The target is [ribosomal protein bS18]-alanine N-acetyltransferase from Eubacteriales.

Target sequence: MQLPDCERVAEISALTLPERWSYQEICKVLQYDYNVYYIAWDTLQEDVVGFAGIMVIAEDSELLNIAVDPQYQHKGIGTLLMDKIVEESWKHGADRILLEVRSSNKMAQRLYKQYCFAMIGKRKNYYSNPTEDAWIMSLDRIR

Starting minibinder sequence: SNNGEKKPLTRESLTRLVLGVFIKLKYKDPERSERSKKTIEGYLPKELAAEVFNRIKALYYEGISVEETVDEIMALVQ

The two are predicted to dock like this:
């Protein structure tokens, strides 16, 4: 993700994530080399249609966000973003990927399970607006 | 690659160390927690590394931000 993409990423965040990221917050995140963000680009519309980000510190990768513009959902864009995130996590030296997901978000949970993420725990009342438990999931690098 | 010398502890390297400890505490992984302590030993003498590691853990449970934790640890090790 490059700085010119930040405005469109902020728009998708506002449409999809309860805790909206401002343009300034997105730009701040991109200044650190341990935070890596990727966009999904629609070449026909010439527009950003999704994004995902990881933080890689030593052997750990944490999935920070993954979002797809609602108008482009169910077109395999989430899968493309997940493929990239997993590949880049290993490339940056992680030996596992960690994430949190709302207990009610069955679509995301199914996607993560398709990538062989396994549930490793729960956090009670982790999310707000509304209050909800989080599933904690992990994917270990094989080898 | 300094023989017998520790890696330089900069604000950037300390931020990575703090994030590394915070991630392992966030995901309640005691086995990986020892990796963080050993990673800190690459920067600091063993006794000070243990003090720093324990202080980072304490600050995490107090809800202190990464940035404030880095500030406090920089002051501690100067």

All structures and binding effects described here are predicted by computation, and none has been measured.

The first mutant, I23L/K24Y, is predicted to be neutral. In the binder's first helix, I23 rests against target M55, I57 and D60, whereas leucine lies against D60 and E62. Its neighbor K24 forms salt bridges with target E59 and D60, which tyrosine exchanges for a hydrogen bond and packing with D60. Binder R32 also loses its salt bridge to target E59. The new contacts may roughly offset the old, and the starting design remains the parent sequence.

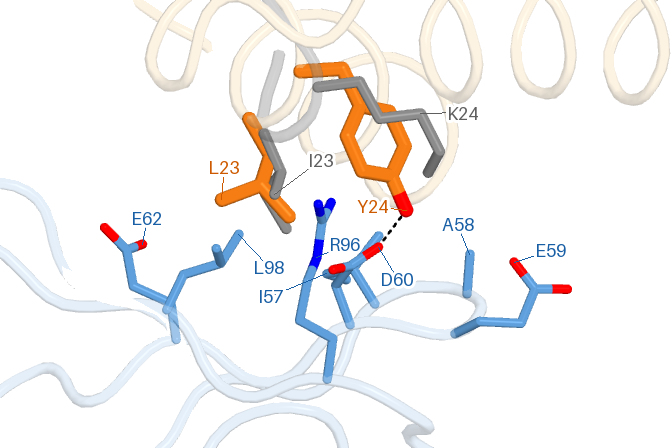
I23L/K24Y near target I57, E59, D60 and E62, with old side chains in gray, new ones in orange and target residues in blue. In every panel, a dashed line is a polar contact in that particular model; the text counts only contacts that most of the models share.

Predicted binding is much weaker for Y27S/R32K. Binder Y27, in the first helix, hydrogen-bonds to target E62 and packs against E62, L98, E100 and I136. R32, in the second helix, pairs with target E59, D60 and D95. The mutant cannot be placed reliably on the target. Losing the aromatic ring is a plausible cause, but its effect cannot be separated from that of the lysine.

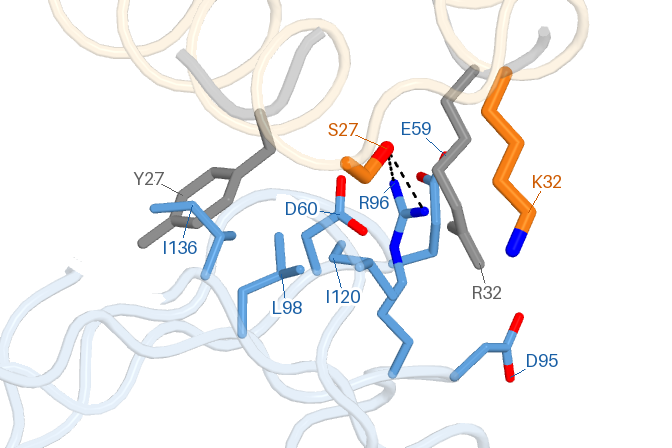
Y27S/R32K with target E59, D60, D95, L98 and I136.

With K24R, computed binding goes up. Arginine keeps both of the lysine's salt bridges, to target E59 and D60, while binder R32 gives up its own to E59. The contacts therefore show no obvious gain, although the broad guanidinium group may engage two adjacent carboxylates better than a single amine does. This mutant becomes the parent sequence.

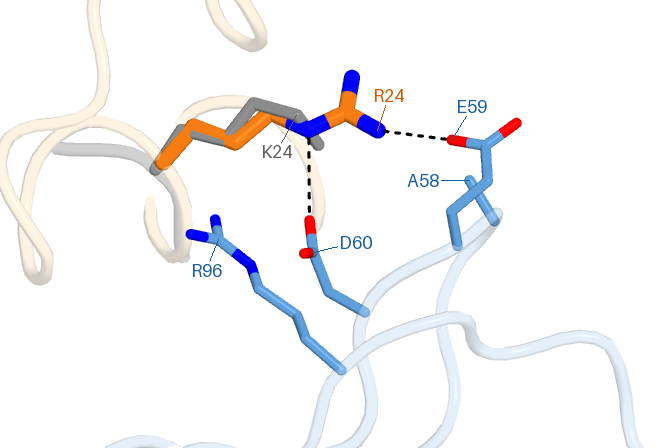
K24R beside target E59 and D60.

The equally conservative R35K is predicted to be deleterious. From the binder's second helix, R35 forms a salt bridge with target E59, which lysine only grazes. Since the charge is unchanged, the arginine's reach or shape probably matters here. The parent sequence keeps R35.

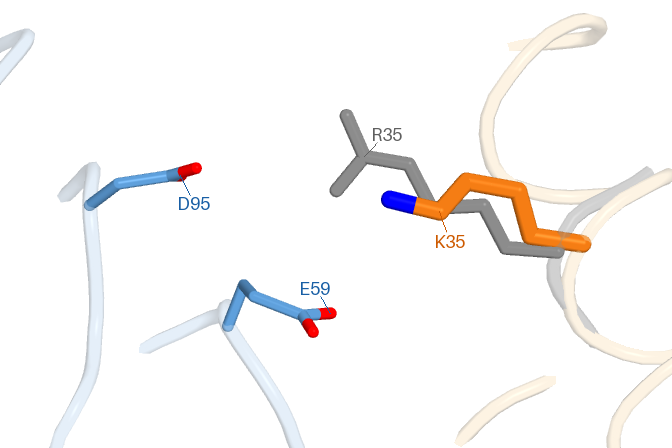
R35K near target E59 and D95.

Computed binding goes down for E12D/D29A/R32S. In the first helix, aspartate withdraws binder residue 12 from the like charge of target D33, which ought to be harmless. However, alanine removes the salt bridge from binder loop residue D29 to target R96, and serine loses those from R32 to target D60 and D95. These losses probably outweigh any relief of repulsion, including that between binder R32 and target R96, and the mutant is set aside.

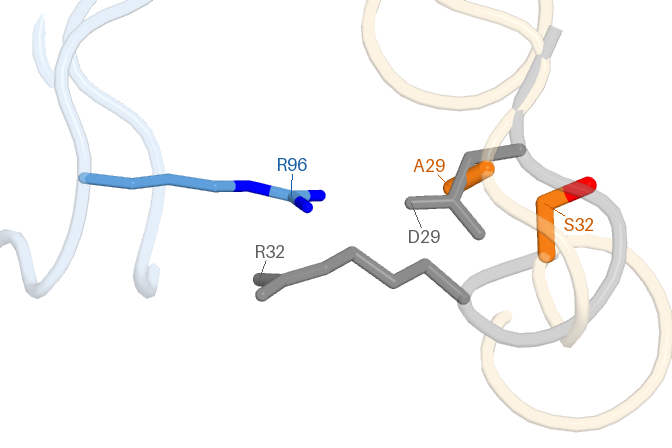
R32S and D29A near target R96, with the old binder laid onto the new pose.

R16P/L19A/R24W is predicted to be strongly deleterious, and yields no dependable model of the complex. In the parent sequence, R16 pairs with target D33 and lies against Y34, L19 covers target Y34, M55 and I57, and R24 bridges to target E59 and D60. The substitutions remove two positive charges, shrink a hydrophobic side chain and put proline into the first helix. Any of these could account for the result.

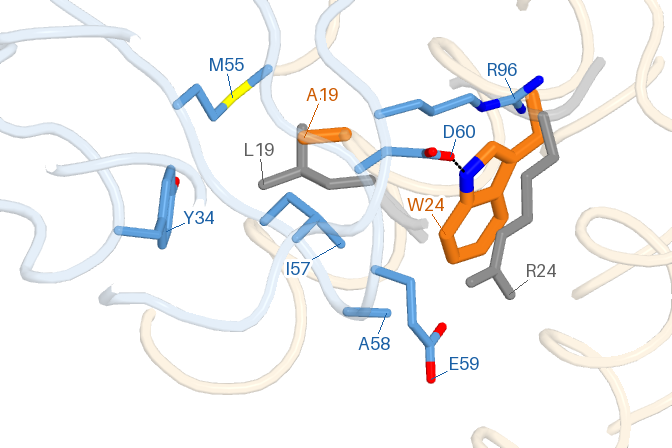
R24W and L19A with target Y34, M55, I57, E59 and D60.

For K28L/R35K, predicted binding is weaker. K28, in the binder's loop, has no persistent contact with the target, and leucine only brushes target I120, G121 and R123. Lysine at position 35 again fails to hold the salt bridge to target E59. Because R35K is already unfavorable alone, this mutant says little about the leucine. Neither substitution is carried forward.

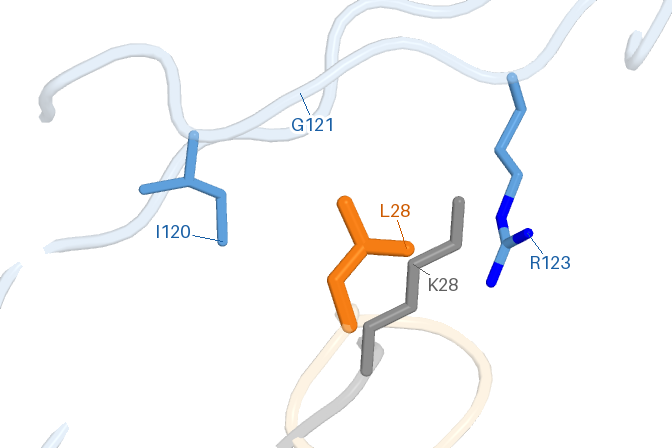
K28L near target I120, G121 and R123.

The single substitution R16M makes computed binding go down sharply. Methionine preserves the packing against target Y34 and adds contact with I57, but it cannot form the salt bridge to target D33. New contacts from binder T15 to target Y34 and from binder E67 to target Y32 do not make up the difference. This site appears to need a positive charge as well as a long side chain, and R16 stays.

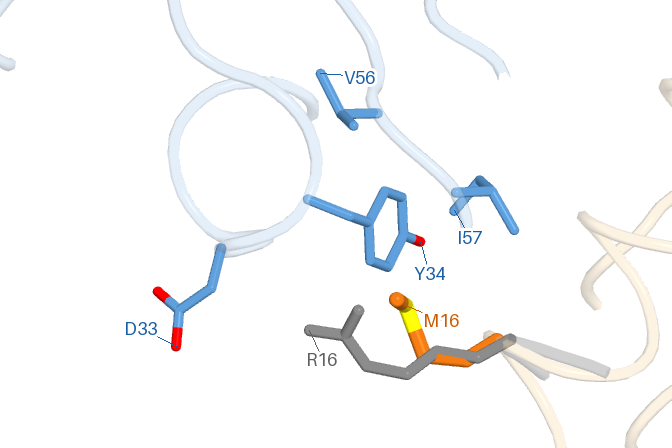
R16M with target D33, Y34 and I57.

S33A/E41Q/G42N is predicted to be beneficial. All three positions lie in the binder's second helix, and none touches the target consistently before or after substitution. Elsewhere, binder Y27 gains packing against target L99, while binder K28 and R32 hydrogen-bond to the backbone of target K122 and E59, respectively. Replacing serine and glycine may steady the helix, but the effect seems indirect and cannot be assigned to one substitution. All three enter the parent sequence.

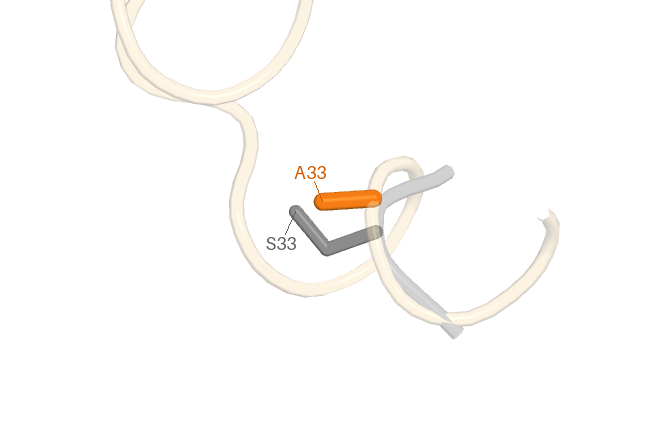
S33A in the binder, with no target residue close enough to be drawn.

Predicted binding is far weaker with K26Y/K28H/R35Y. Binder K26, in the first helix, forms salt bridges with target E62 and E100 and a backbone hydrogen bond to R123. Tyrosine cannot supply that charge, and the other substitutions replace the residues that contact target K122 and E59. The mutant has no trustworthy bound arrangement. Removing three positive charges opposite a largely acidic surface is a likely reason, and the parent sequence is unchanged.

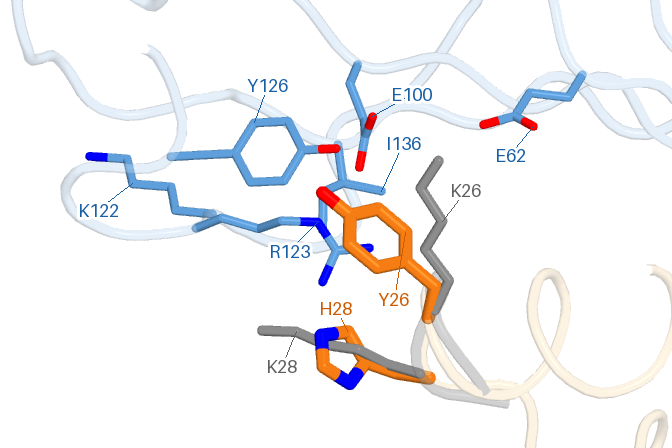
K26Y and K28H near target E62, E100, K122 and R123, with the mutant laid onto the earlier design's pose.

For L14A/K28L, predicted binding is stronger. Position 14, in the first helix, makes no lasting target contact as either residue. In the loop, L28 trades the lysine's hydrogen bond to the K122 backbone for packing against target I136, and binder Y27 now also reaches target I120. This enlarged hydrophobic contact may explain the gain, which comes even though binder R35 loses its salt bridge to target E59. A contribution from L14A cannot be excluded, and both substitutions join the parent sequence.

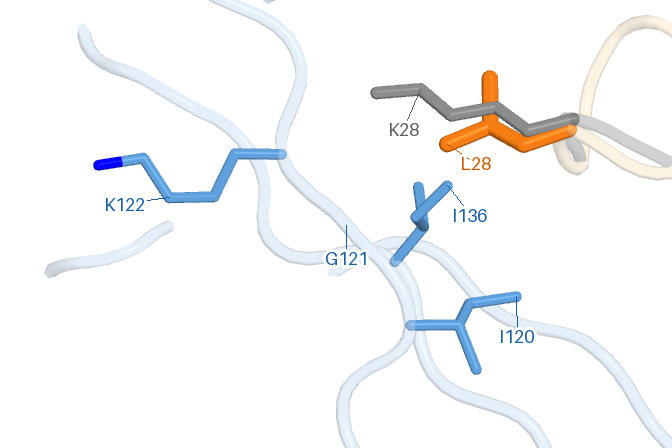
K28L with target I120, G121, K122 and I136.

Computed binding goes down steeply with R16K/R24I. Lysine retains the contacts of binder R16 with target D33 and Y34, but isoleucine at position 24 loses both salt bridges and scarcely meets target D60. Binder Y27 gains a hydrogen bond to target E100 while slipping off L99 and I120, and binder L28 leaves target I136. The contacts point toward R24I, although K24Y was tolerated earlier alongside I23L, and the lysine may share the blame. Both arginines are retained.

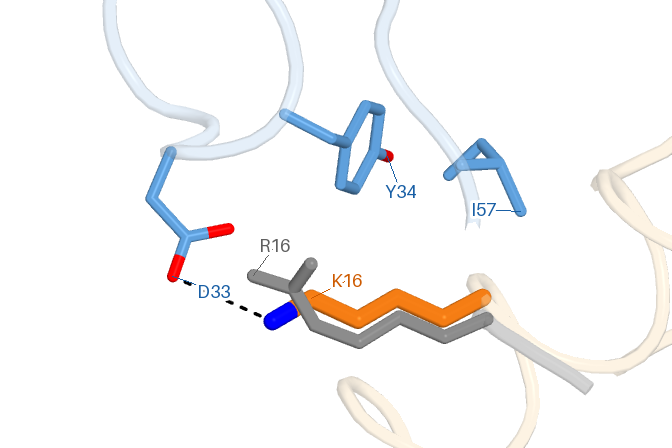
R16K beside target D33, Y34 and I57.

R24H/R32Y is predicted to be highly deleterious. Histidine offers target D60 a hydrogen bond in place of the salt bridges to E59 and D60. Tyrosine hydrogen-bonds to target R96 but abandons the salt bridges to D60 and D95. Binder Y27 and L28 also lose their packing on target I120 and I136, respectively. Neutral hydrogen bonds seem a poor replacement when both arginines leave this acidic patch, and the mutant is dropped.

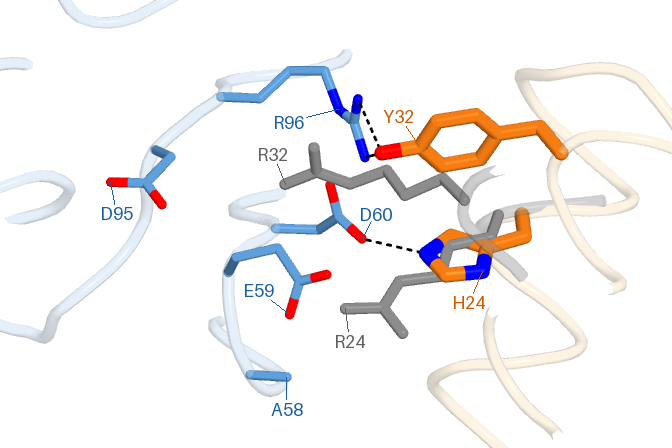
R24H/R32Y with target E59, D60, D95 and R96.

With R16E/D29N/R32A, predicted binding is again much weaker. Glutamate still lies against target Y34, but reverses the charge that paired with target D33. Asparagine makes only marginal contact with target R96, and alanine cannot bridge to target D60 or D95. Salt bridges thus disappear at all three binder positions, which probably explains why the parent sequence fares so much better.

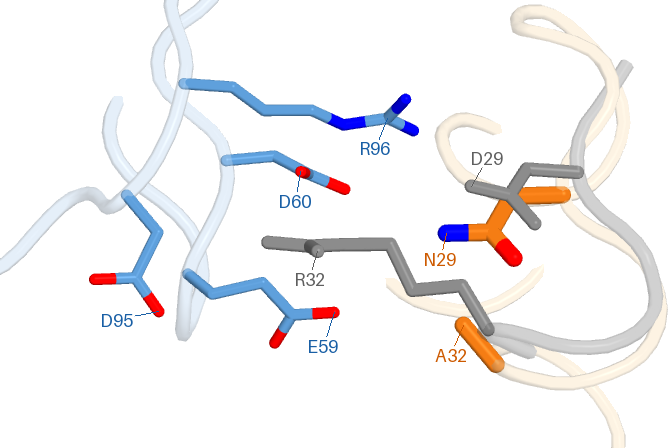
R32A and D29N near target E59, D60, D95 and R96.

Computed binding goes down markedly for L28I/R35A. Isoleucine, which branches closer to the backbone than leucine, misses target I136 and only skims G121, K122 and R123. Binder Y27 loses target I120, although binder L25 and Y60 gain hydrogen bonds to target R123. Alanine removes what is by now a faint contact between binder R35 and target E59. The lost packing suggests that shape matters at position 28, but R35 may still contribute through its charge. Neither substitution is kept.

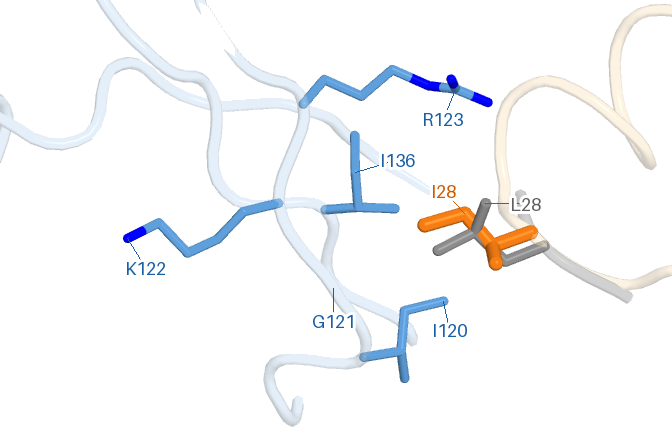
L28I with target I120, G121, K122, R123 and I136.

Y27D/D29N is predicted to be severely deleterious, with no credible placement on the target. In the parent sequence, Y27 hydrogen-bonds to target E62 and packs against E62, L98, L99, E100, I120 and I136. Aspartate is too small to cover this surface and would bring a negative charge toward two glutamates. Asparagine also removes the charge that pairs binder D29 with target R96, so the loss may have both causes.

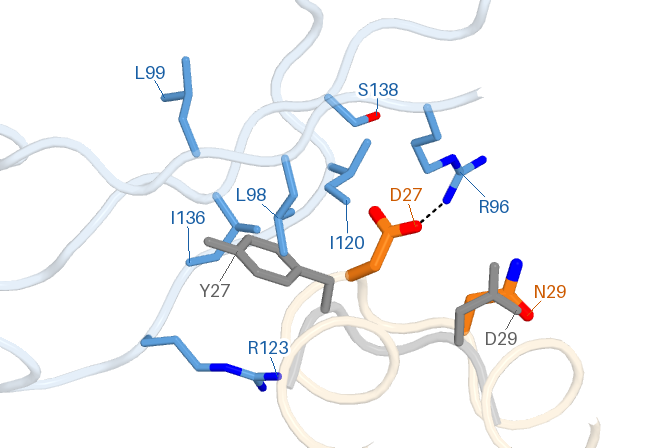
Y27D/D29N with target R96, L98, L99, I120 and I136.

The best design overall is therefore the parent sequence carrying L14A/K24R/K28L/S33A/E41Q/G42N. Its interface is modelled with confidence, and its predicted binding is much stronger than that of the starting design.

Final sequence: SNNGEKKPLTRESATRLVLGVFIRLKYLDPERAERSKKTIQNYLPKELAAEVFNRIKALYYEGISVEETVDEIMALVQ

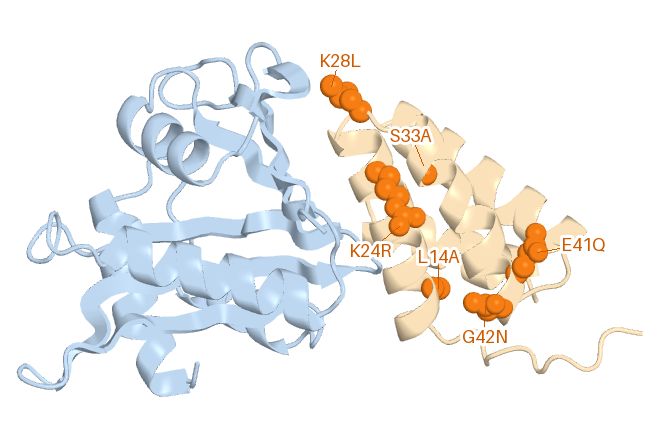
The whole final complex, with the target in pale blue, the binder in pale orange and side chains that differ from the start as orange spheres.

Against this target, the predictions favor a binder that combines hydrophobic packing with well-placed charges. Binder L19 and I23 cover the surface around target M55 and I57. A large aromatic residue, Y27, spans target L98, L99, I120 and I136 while hydrogen-bonding to E62, and leucine appears to suit the adjacent position 28. Around these, the favored binder residues are R16 facing target D33, R24 facing E59 and D60, K26 facing E62 and E100, R32 facing D60 and D95, and the acidic D29 facing R96. Arginine is also preferred to lysine at position 35, although its contact is faint in the final design.

The predictions argue against removing the charge at position 16, shrinking Y27, or stripping several salt bridges at once. Even conservative exchanges can matter, and positions away from the interface may help indirectly. The evidence is most direct for binder positions 16, 24 and 35, which were each changed alone, while the other preferences are inferred from contacts and combined substitutions.